Side-chain swaps in a minibinder against a phosphohydrolase

The target is a phosphohydrolase, or possibly one domain of it: MYRINTYYGHTIDYIKPDPNEIDIRDIAHNLSFENRFIGQTAEPYSVAQHCVLGSYIFEEMGLPELAFLFLLHDAAEAYLKDIPTPLKHLLSEPYRNIEDRFNLAIHQRFNVEYKKLPAIKSMDLSMLATEKEQLLPPASVEWPQLKGVSPANIAIVFWQPHQAESAYLAQFKHLTEILNYGDK

The starting design is a minibinder of 82 residues: MSEEELKRLLKAAREIIEILKGKPKEDYYRIFKEYMKKHFGPEIEKDEDFLQLFYIFVMFMLMKGEDPNENNKLLLRWVLGL

Modelled complex:
Amino acid sequence: MYRINTYYGHTIDYIKPDPNEIDIRDIAHNLSFENRFIGQTAEPYSVAQHCVLGSYIFEEMGLPELAFLFLLHDAAEAYLKDIPTPLKHLLSEPYRNIEDRFNLAIHQRFNVEYKKLPAIKSMDLSMLATEKEQLLPPASVEWPQLKGVSPANIAIVFWQPHQAESAYLAQFKHLTEILNYGDK
Amino acid sequence: MSEEELKRLLKAAREIIEILKGKPKEDYYRIFKEYMKKHFGPEIEKDEDFLQLFYIFVMFMLMKGEDPNENNKLLLRWVLGL
């Protein structure tokens, strides 16, 4: 049996996730307890905070649709955890297929298309560069994926889990409202 | 992308930043796209990925308070996937 019960009372099937069982409250809750970098920062730094900060930057740029997509781009990690890229490479296609099914179900639940956008990738790399510079100890090994990448002009202050959860939900509700009331 | 085209984009970025000063941020992407259509032709609107990536470059420079110049060619190449 490949099913779990979630904090807000849903049943998630890891073989075939059902969009009707996906609840933004479970996503915000789980991502706020999911620390990036397998806990290698001086304080806990959540996936929820990462998503919110990049979403804020897109919104400050006047791109609320990209802000919404950035908020959701790691939502599958609410169910799959934040797996380091080297380990994802070792797990290969079977893991990527599961991840893709969760991303598809999540995007279906929230009525947006699941697609790979260069703009989302670019912001994700800029956030990664910012986080590496400010939150991680000095590295003895270069990160080739960050060559030439510009960190975002923000200062990261560690959020507690409840702060990250609240900010994630607030940003989701805010962007949902804005995008539903666009000009006609 | 040629060095000539990169210089053209850097000039465009400087001009766009100047136009955006004093405008509401809600209008930034629309004004940006209007500039690109006028100066690079209407076909540019069909390449939304390019427009979004170049806009992100322009916004990073604007948010840093920097005027784009020759020192930013490497960043521009990276943002555009070159």

The site combines target helices, which carry F58, E60, M61, L66, P118, A119, S122 and S126, with loops holding L63 and the stretch from K147 to N153. The binder's fourth helix supplies most of the contacts, gathering Y55, I56, M59, F60 and M63 around target M61. Its second helix reaches target E60 and L63, and its fifth lies against the loop around target G148. All structures and outcomes here are computed predictions, and none has been measured experimentally.

Design 1. With L53E, predicted binding to the target holds steady relative to the start. In the fourth helix, leucine rests against target P118. Glutamate keeps that contact and adds a hydrogen bond to target S122, while binder K64 gains one to the backbone of target P151. The cost of drawing a charged group out of water may offset these gains. The starting design stays in place.

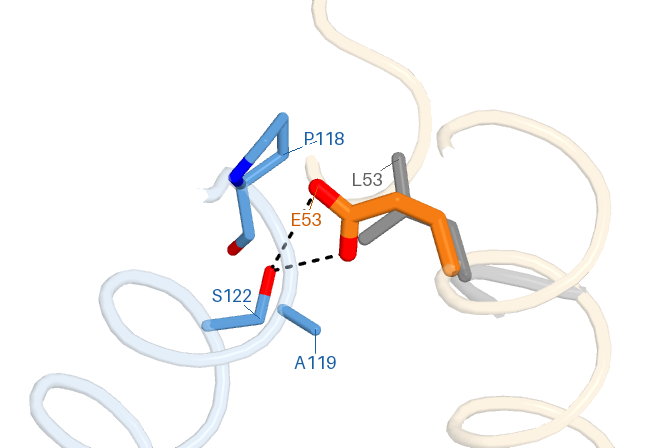
L53E beside target P118, A119 and S122, with the old side chain gray, the new one orange and target residues blue. These views use one predicted model apiece and draw its polar contacts as dashes; a bond that most other predictions lack is treated as absent in the text.

Design 2. K25L and F60I, applied together, yield a far looser binder in the prediction. Before the swaps, binder K25 forms a salt bridge with target E60, and binder F60 lies against target M61 and S126. Afterward the binder cannot be placed reliably, so its new contacts are unknown. Losing the charge pair, the ring or both could be responsible, and neither swap is kept.

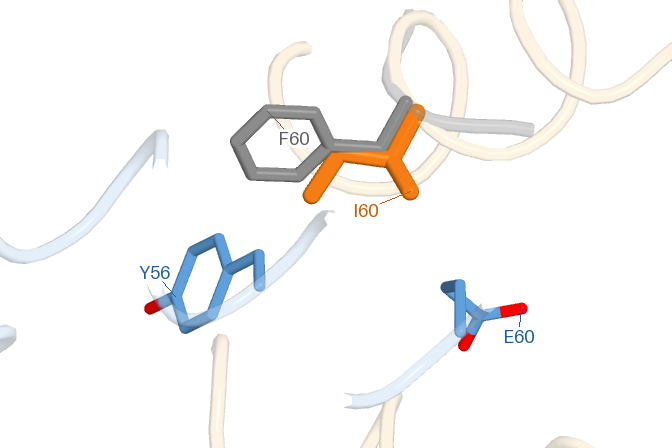
F60I with target Y56 and E60, the old binder laid onto the new pose.

Design 3. The variant with L53Y and F60Y is predicted to bind much worse than the start. One swap puts a larger side chain where leucine meets target P118, and the other adds a hydroxyl to the ring beside target M61. Crowding or a buried polar group might be the trouble, but no dependable bound arrangement emerges to show it. Both are dropped.

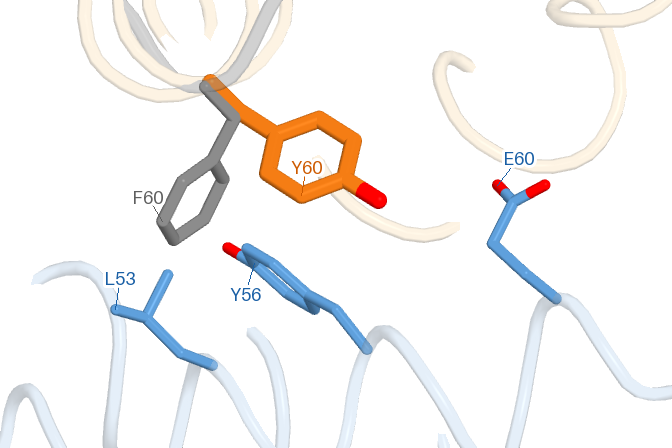
F60Y with the target's L53, Y56 and E60, the old binder overlaid on the new pose.

Design 4. Y28L is likely, relative to the start, to be highly beneficial for binding. Tyrosine in the second helix only grazes target M61, and leucine only grazes target E60 and M61. Elsewhere, binder K64 gains a hydrogen bond to the backbone of target P151, and binder L75 meets target G148. These small changes do not readily explain so large a gain, which may be indirect. This becomes the best design so far.

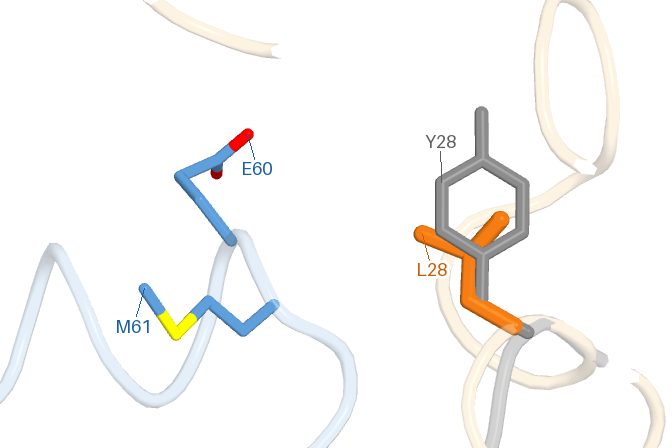
Y28L beside target E60 and M61.

Design 5. With L28K and L53R added, modelled binding drops. K28 gives up leucine's light touch on target E60 and M61, while R53 still leans on target P118. Both swaps replace a hydrophobic side chain with a positive charge that gains no salt bridge to the target, a plausible cost at either position. Neither is carried forward.

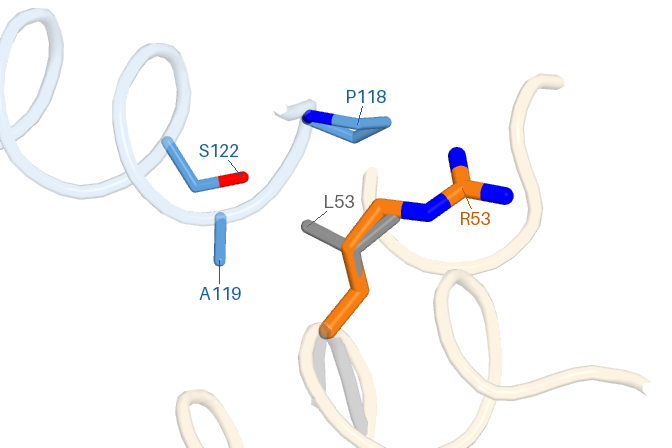
L53R beside target P118, A119 and S122.

Design 6. I56A and W78F, applied to the best design so far, yield a much weaker predicted binder. Binder I56 nestles among target F58, M61 and A119, and binder W78, in the fifth helix, covers target K147, G148 and V149. Smaller side chains probably leave these surfaces poorly filled, though the new complex is too uncertain to inspect. Both original residues stay.

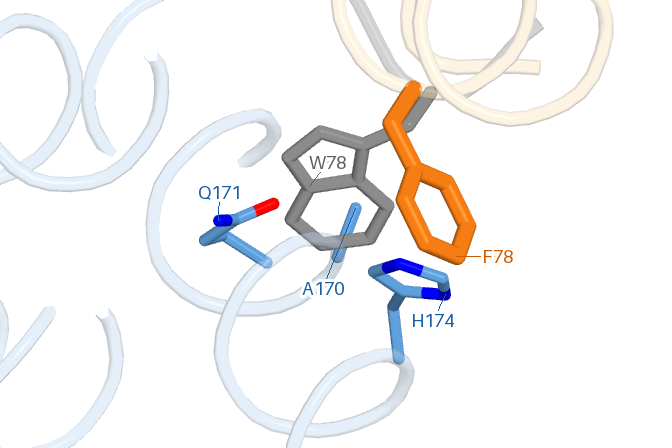
W78F with target A170, Q171 and H174, the old binder superimposed on the new pose.

Design 7. The L53F and F60R variant is expected to bind far worse. In the best design so far, L53 touches target P118, and F60 sits among target I57, M61, M123, S126 and A152. Arginine's charge may suit that largely nonpolar setting badly, or a ring at position 53 may be too bulky. The variant has no trustworthy placement on the target and is set aside.

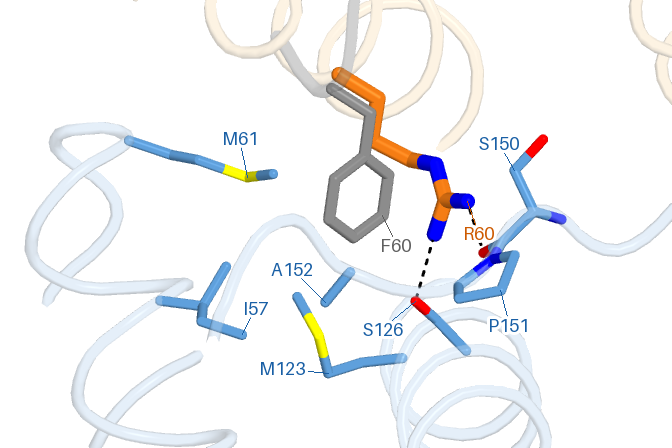
F60R among target I57, M61, M123, S126, S150, P151 and A152.

Design 8. M63F is likely neutral for binding, compared with the best design so far. Both side chains lie against target E60 and M61 from the fourth helix, and the hydrogen bond to target N153 survives. That bond uses the binder's backbone, which may help explain why another large hydrophobic residue serves about as well. M63 is retained.

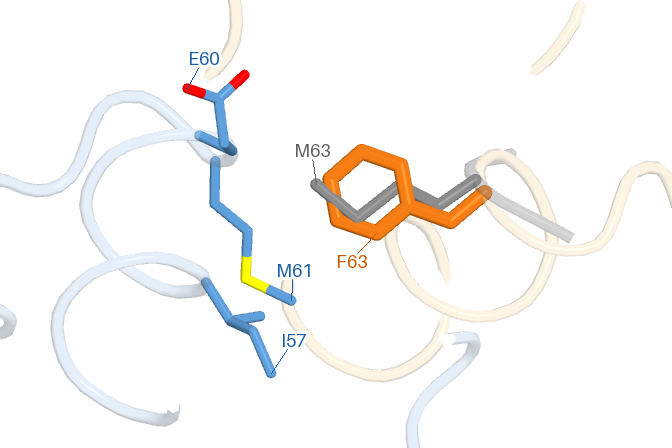
M63F beside target I57, E60 and M61.

Design 9. With K25N and K64W, computed binding falls sharply. N25 trades the salt bridge with target E60 for a hydrogen bond to its backbone. W64 lies against target A152 and N153 but lacks lysine's hydrogen bonds to target S150 and the P151 backbone. Contacts made by binder F60, L74 and L75 also shift along this loop. The new packing seems a poor substitute for the lost polar interactions, and both lysines stay.

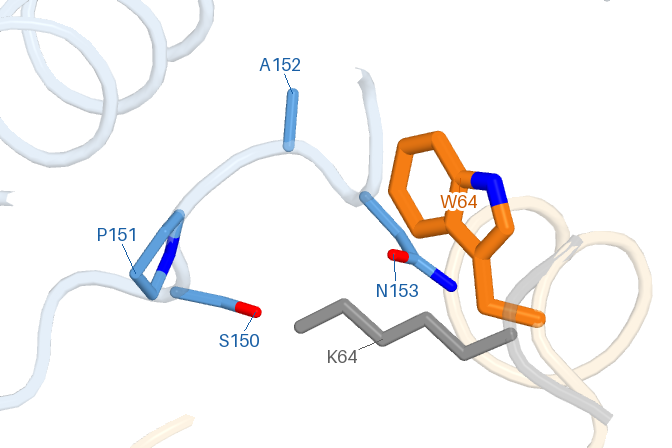
K64W beside target S150, P151, A152 and N153.

Design 10. I56T, applied alone, yields a far looser predicted binder. Threonine is branched like isoleucine, but it is smaller and brings a hydroxyl to the position facing target F58, M61 and A119. No reliable complex is obtained. Since only one residue changes, the result suggests that this patch needs a substantial nonpolar partner, and I56 stays.

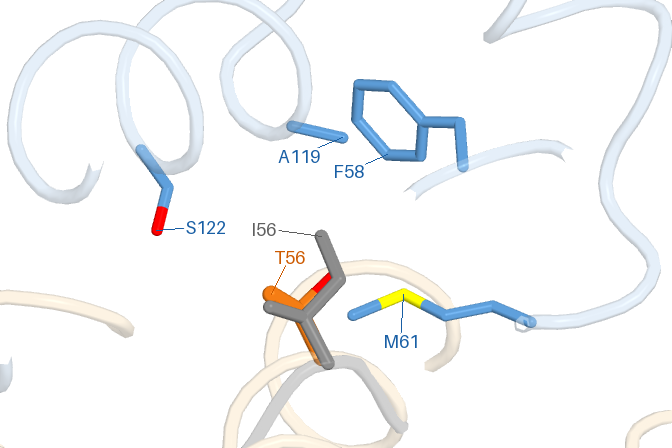
I56T among target F58, M61, A119 and S122.

Design 11. For the Y55L variant, the prediction is much worse binding. Binder Y55 does two jobs, covering target M61 and L63 while hydrogen bonding to the M61 backbone. Leucine has neither the ring nor the hydroxyl, and the binder's position becomes uncertain. Hydrophobic character alone appears insufficient here, so tyrosine is kept.

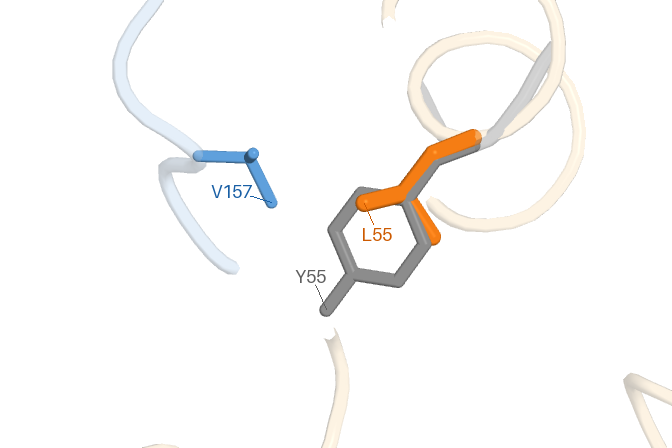
Y55L with target V157, the old binder laid over the new pose.

Design 12. F60Q with L75A is likely beneficial for binding. Q60 exchanges the ring's broad packing for a hydrogen bond to target S126. In the fifth helix, A75 keeps target G148 but lets go of V149 and S150. Binder L82 now meets target S122, and binder K64 loses its bond to target S150. A neutral amide may suit the serine hydroxyl, although the two swaps cannot be credited separately. Both join Y28L in the best design so far.

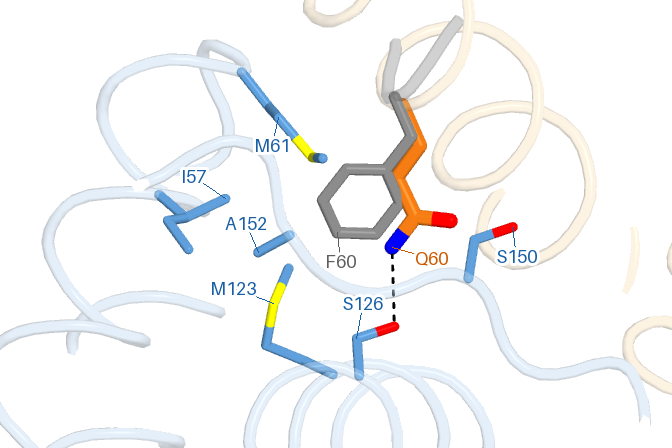
F60Q among target I57, M61, M123, S126, S150 and A152.

Design 13. With E15D and Q52D, predicted binding declines. Position 15, in the first helix, makes no lasting contact with the target in either form. Q52, in the fourth, rests on target L66 and A119, which the shorter aspartate hardly reaches. Lost packing and a charge near nonpolar residues could explain the decline, though E15D may contribute. Neither swap is kept.

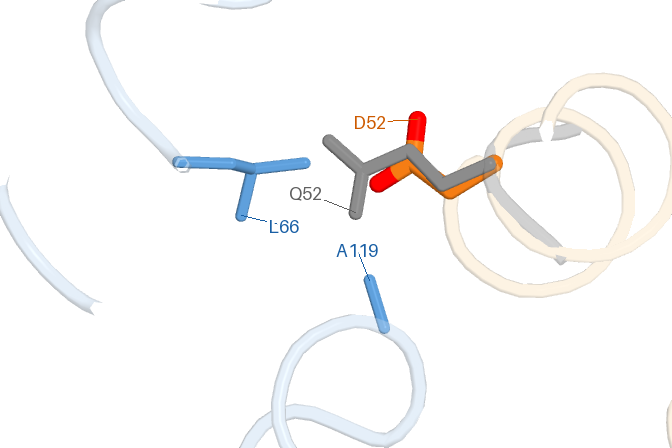
Q52D beside target L66 and A119.

Design 14. L53M and K64Q together yield a looser binder, as modelled. M53 retains target P118 and also reaches target S122, which binder L82 no longer touches. Q64 keeps lysine's hydrogen bond to the target P151 backbone and its contact with target N153. Such similar contacts leave the loss unexplained, and the best design so far is unchanged.

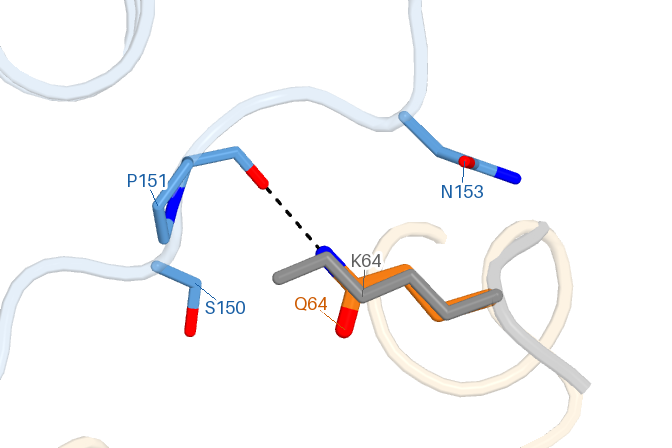
K64Q beside target S150, P151 and N153.

Design 15. The L53P variant is predicted to bind worse. Proline still touches target P118, and binder L74 gains contacts with target K147 and G148. The cause may instead lie in the backbone: proline lacks the amide hydrogen used in helical hydrogen bonds and could strain the fourth helix. L53 stays.

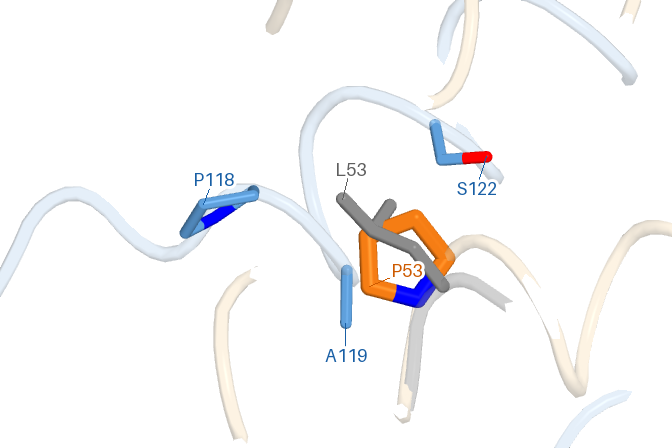
L53P beside target P118, A119 and S122.

Design 16. Q52L with L74T is expected to improve binding over the best design so far. L52 keeps glutamine's contacts with target L66 and A119 and adds target L63. In the fifth helix, L74 only brushes target K147, and T74 has no consistent contact. Leucine plausibly suits the nonpolar patch better than glutamine does, but an indirect effect of T74 remains possible. Both swaps are kept.

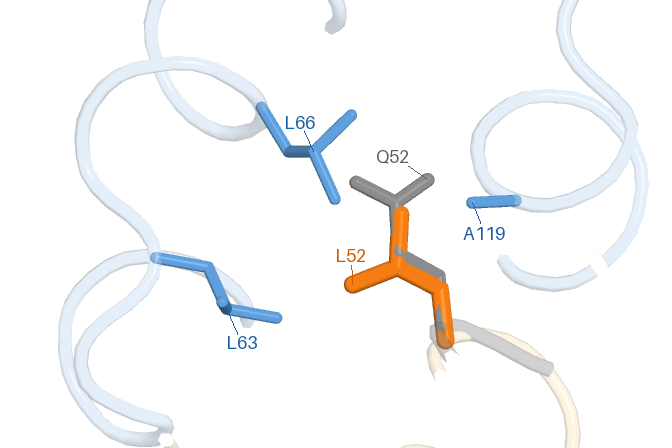
Q52L beside target L63, L66 and A119.

Design 16 is the best overall and is predicted to bind far better than the start, with a confidently modelled interface. It carries Y28L, Q52L, F60Q, L74T and L75A: MSEEELKRLLKAAREIIEILKGKPKEDLYRIFKEYMKKHFGPEIEKDEDFLLLFYIFVMQMLMKGEDPNENNKTALRWVLGL

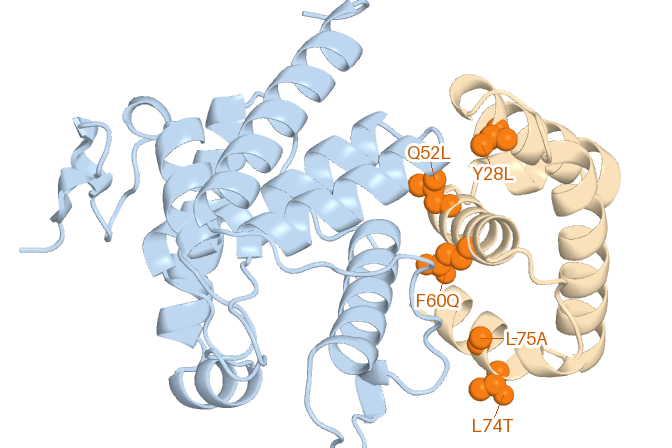
The final complex, with the target pale blue, the binder pale orange and side chains that differ from the start as orange spheres.

The predictions favor a binder helix that wraps target M61 and its neighbors in nonpolar side chains. Binder I56 and Y55 have the clearest support: position 56 prefers hydrophobic bulk, and position 55 a ring that can also hydrogen bond to the target backbone. Binder M59 and M63 complete this cluster, with phenylalanine tolerated at 63. Paired swaps suggest leucine at 52 for target L63, L66 and A119, and a neutral hydrogen-bonding residue at 60 for target S126. At binder position 28, leucine is strongly favored over tyrosine despite little direct contact.

Around this core, the favored design keeps K25 beside target E60, and K64 and W78 along the target loop from K147 to N153, though these positions are changed only in paired swaps. Binder position 53 accepts leucine or glutamate against target P118. The predictions argue against proline at 53, leucine at 55 and a small polar residue at 56. Less directly, they also discourage aspartate at 52, aromatic rings at 53, and isoleucine, tyrosine or arginine at 60.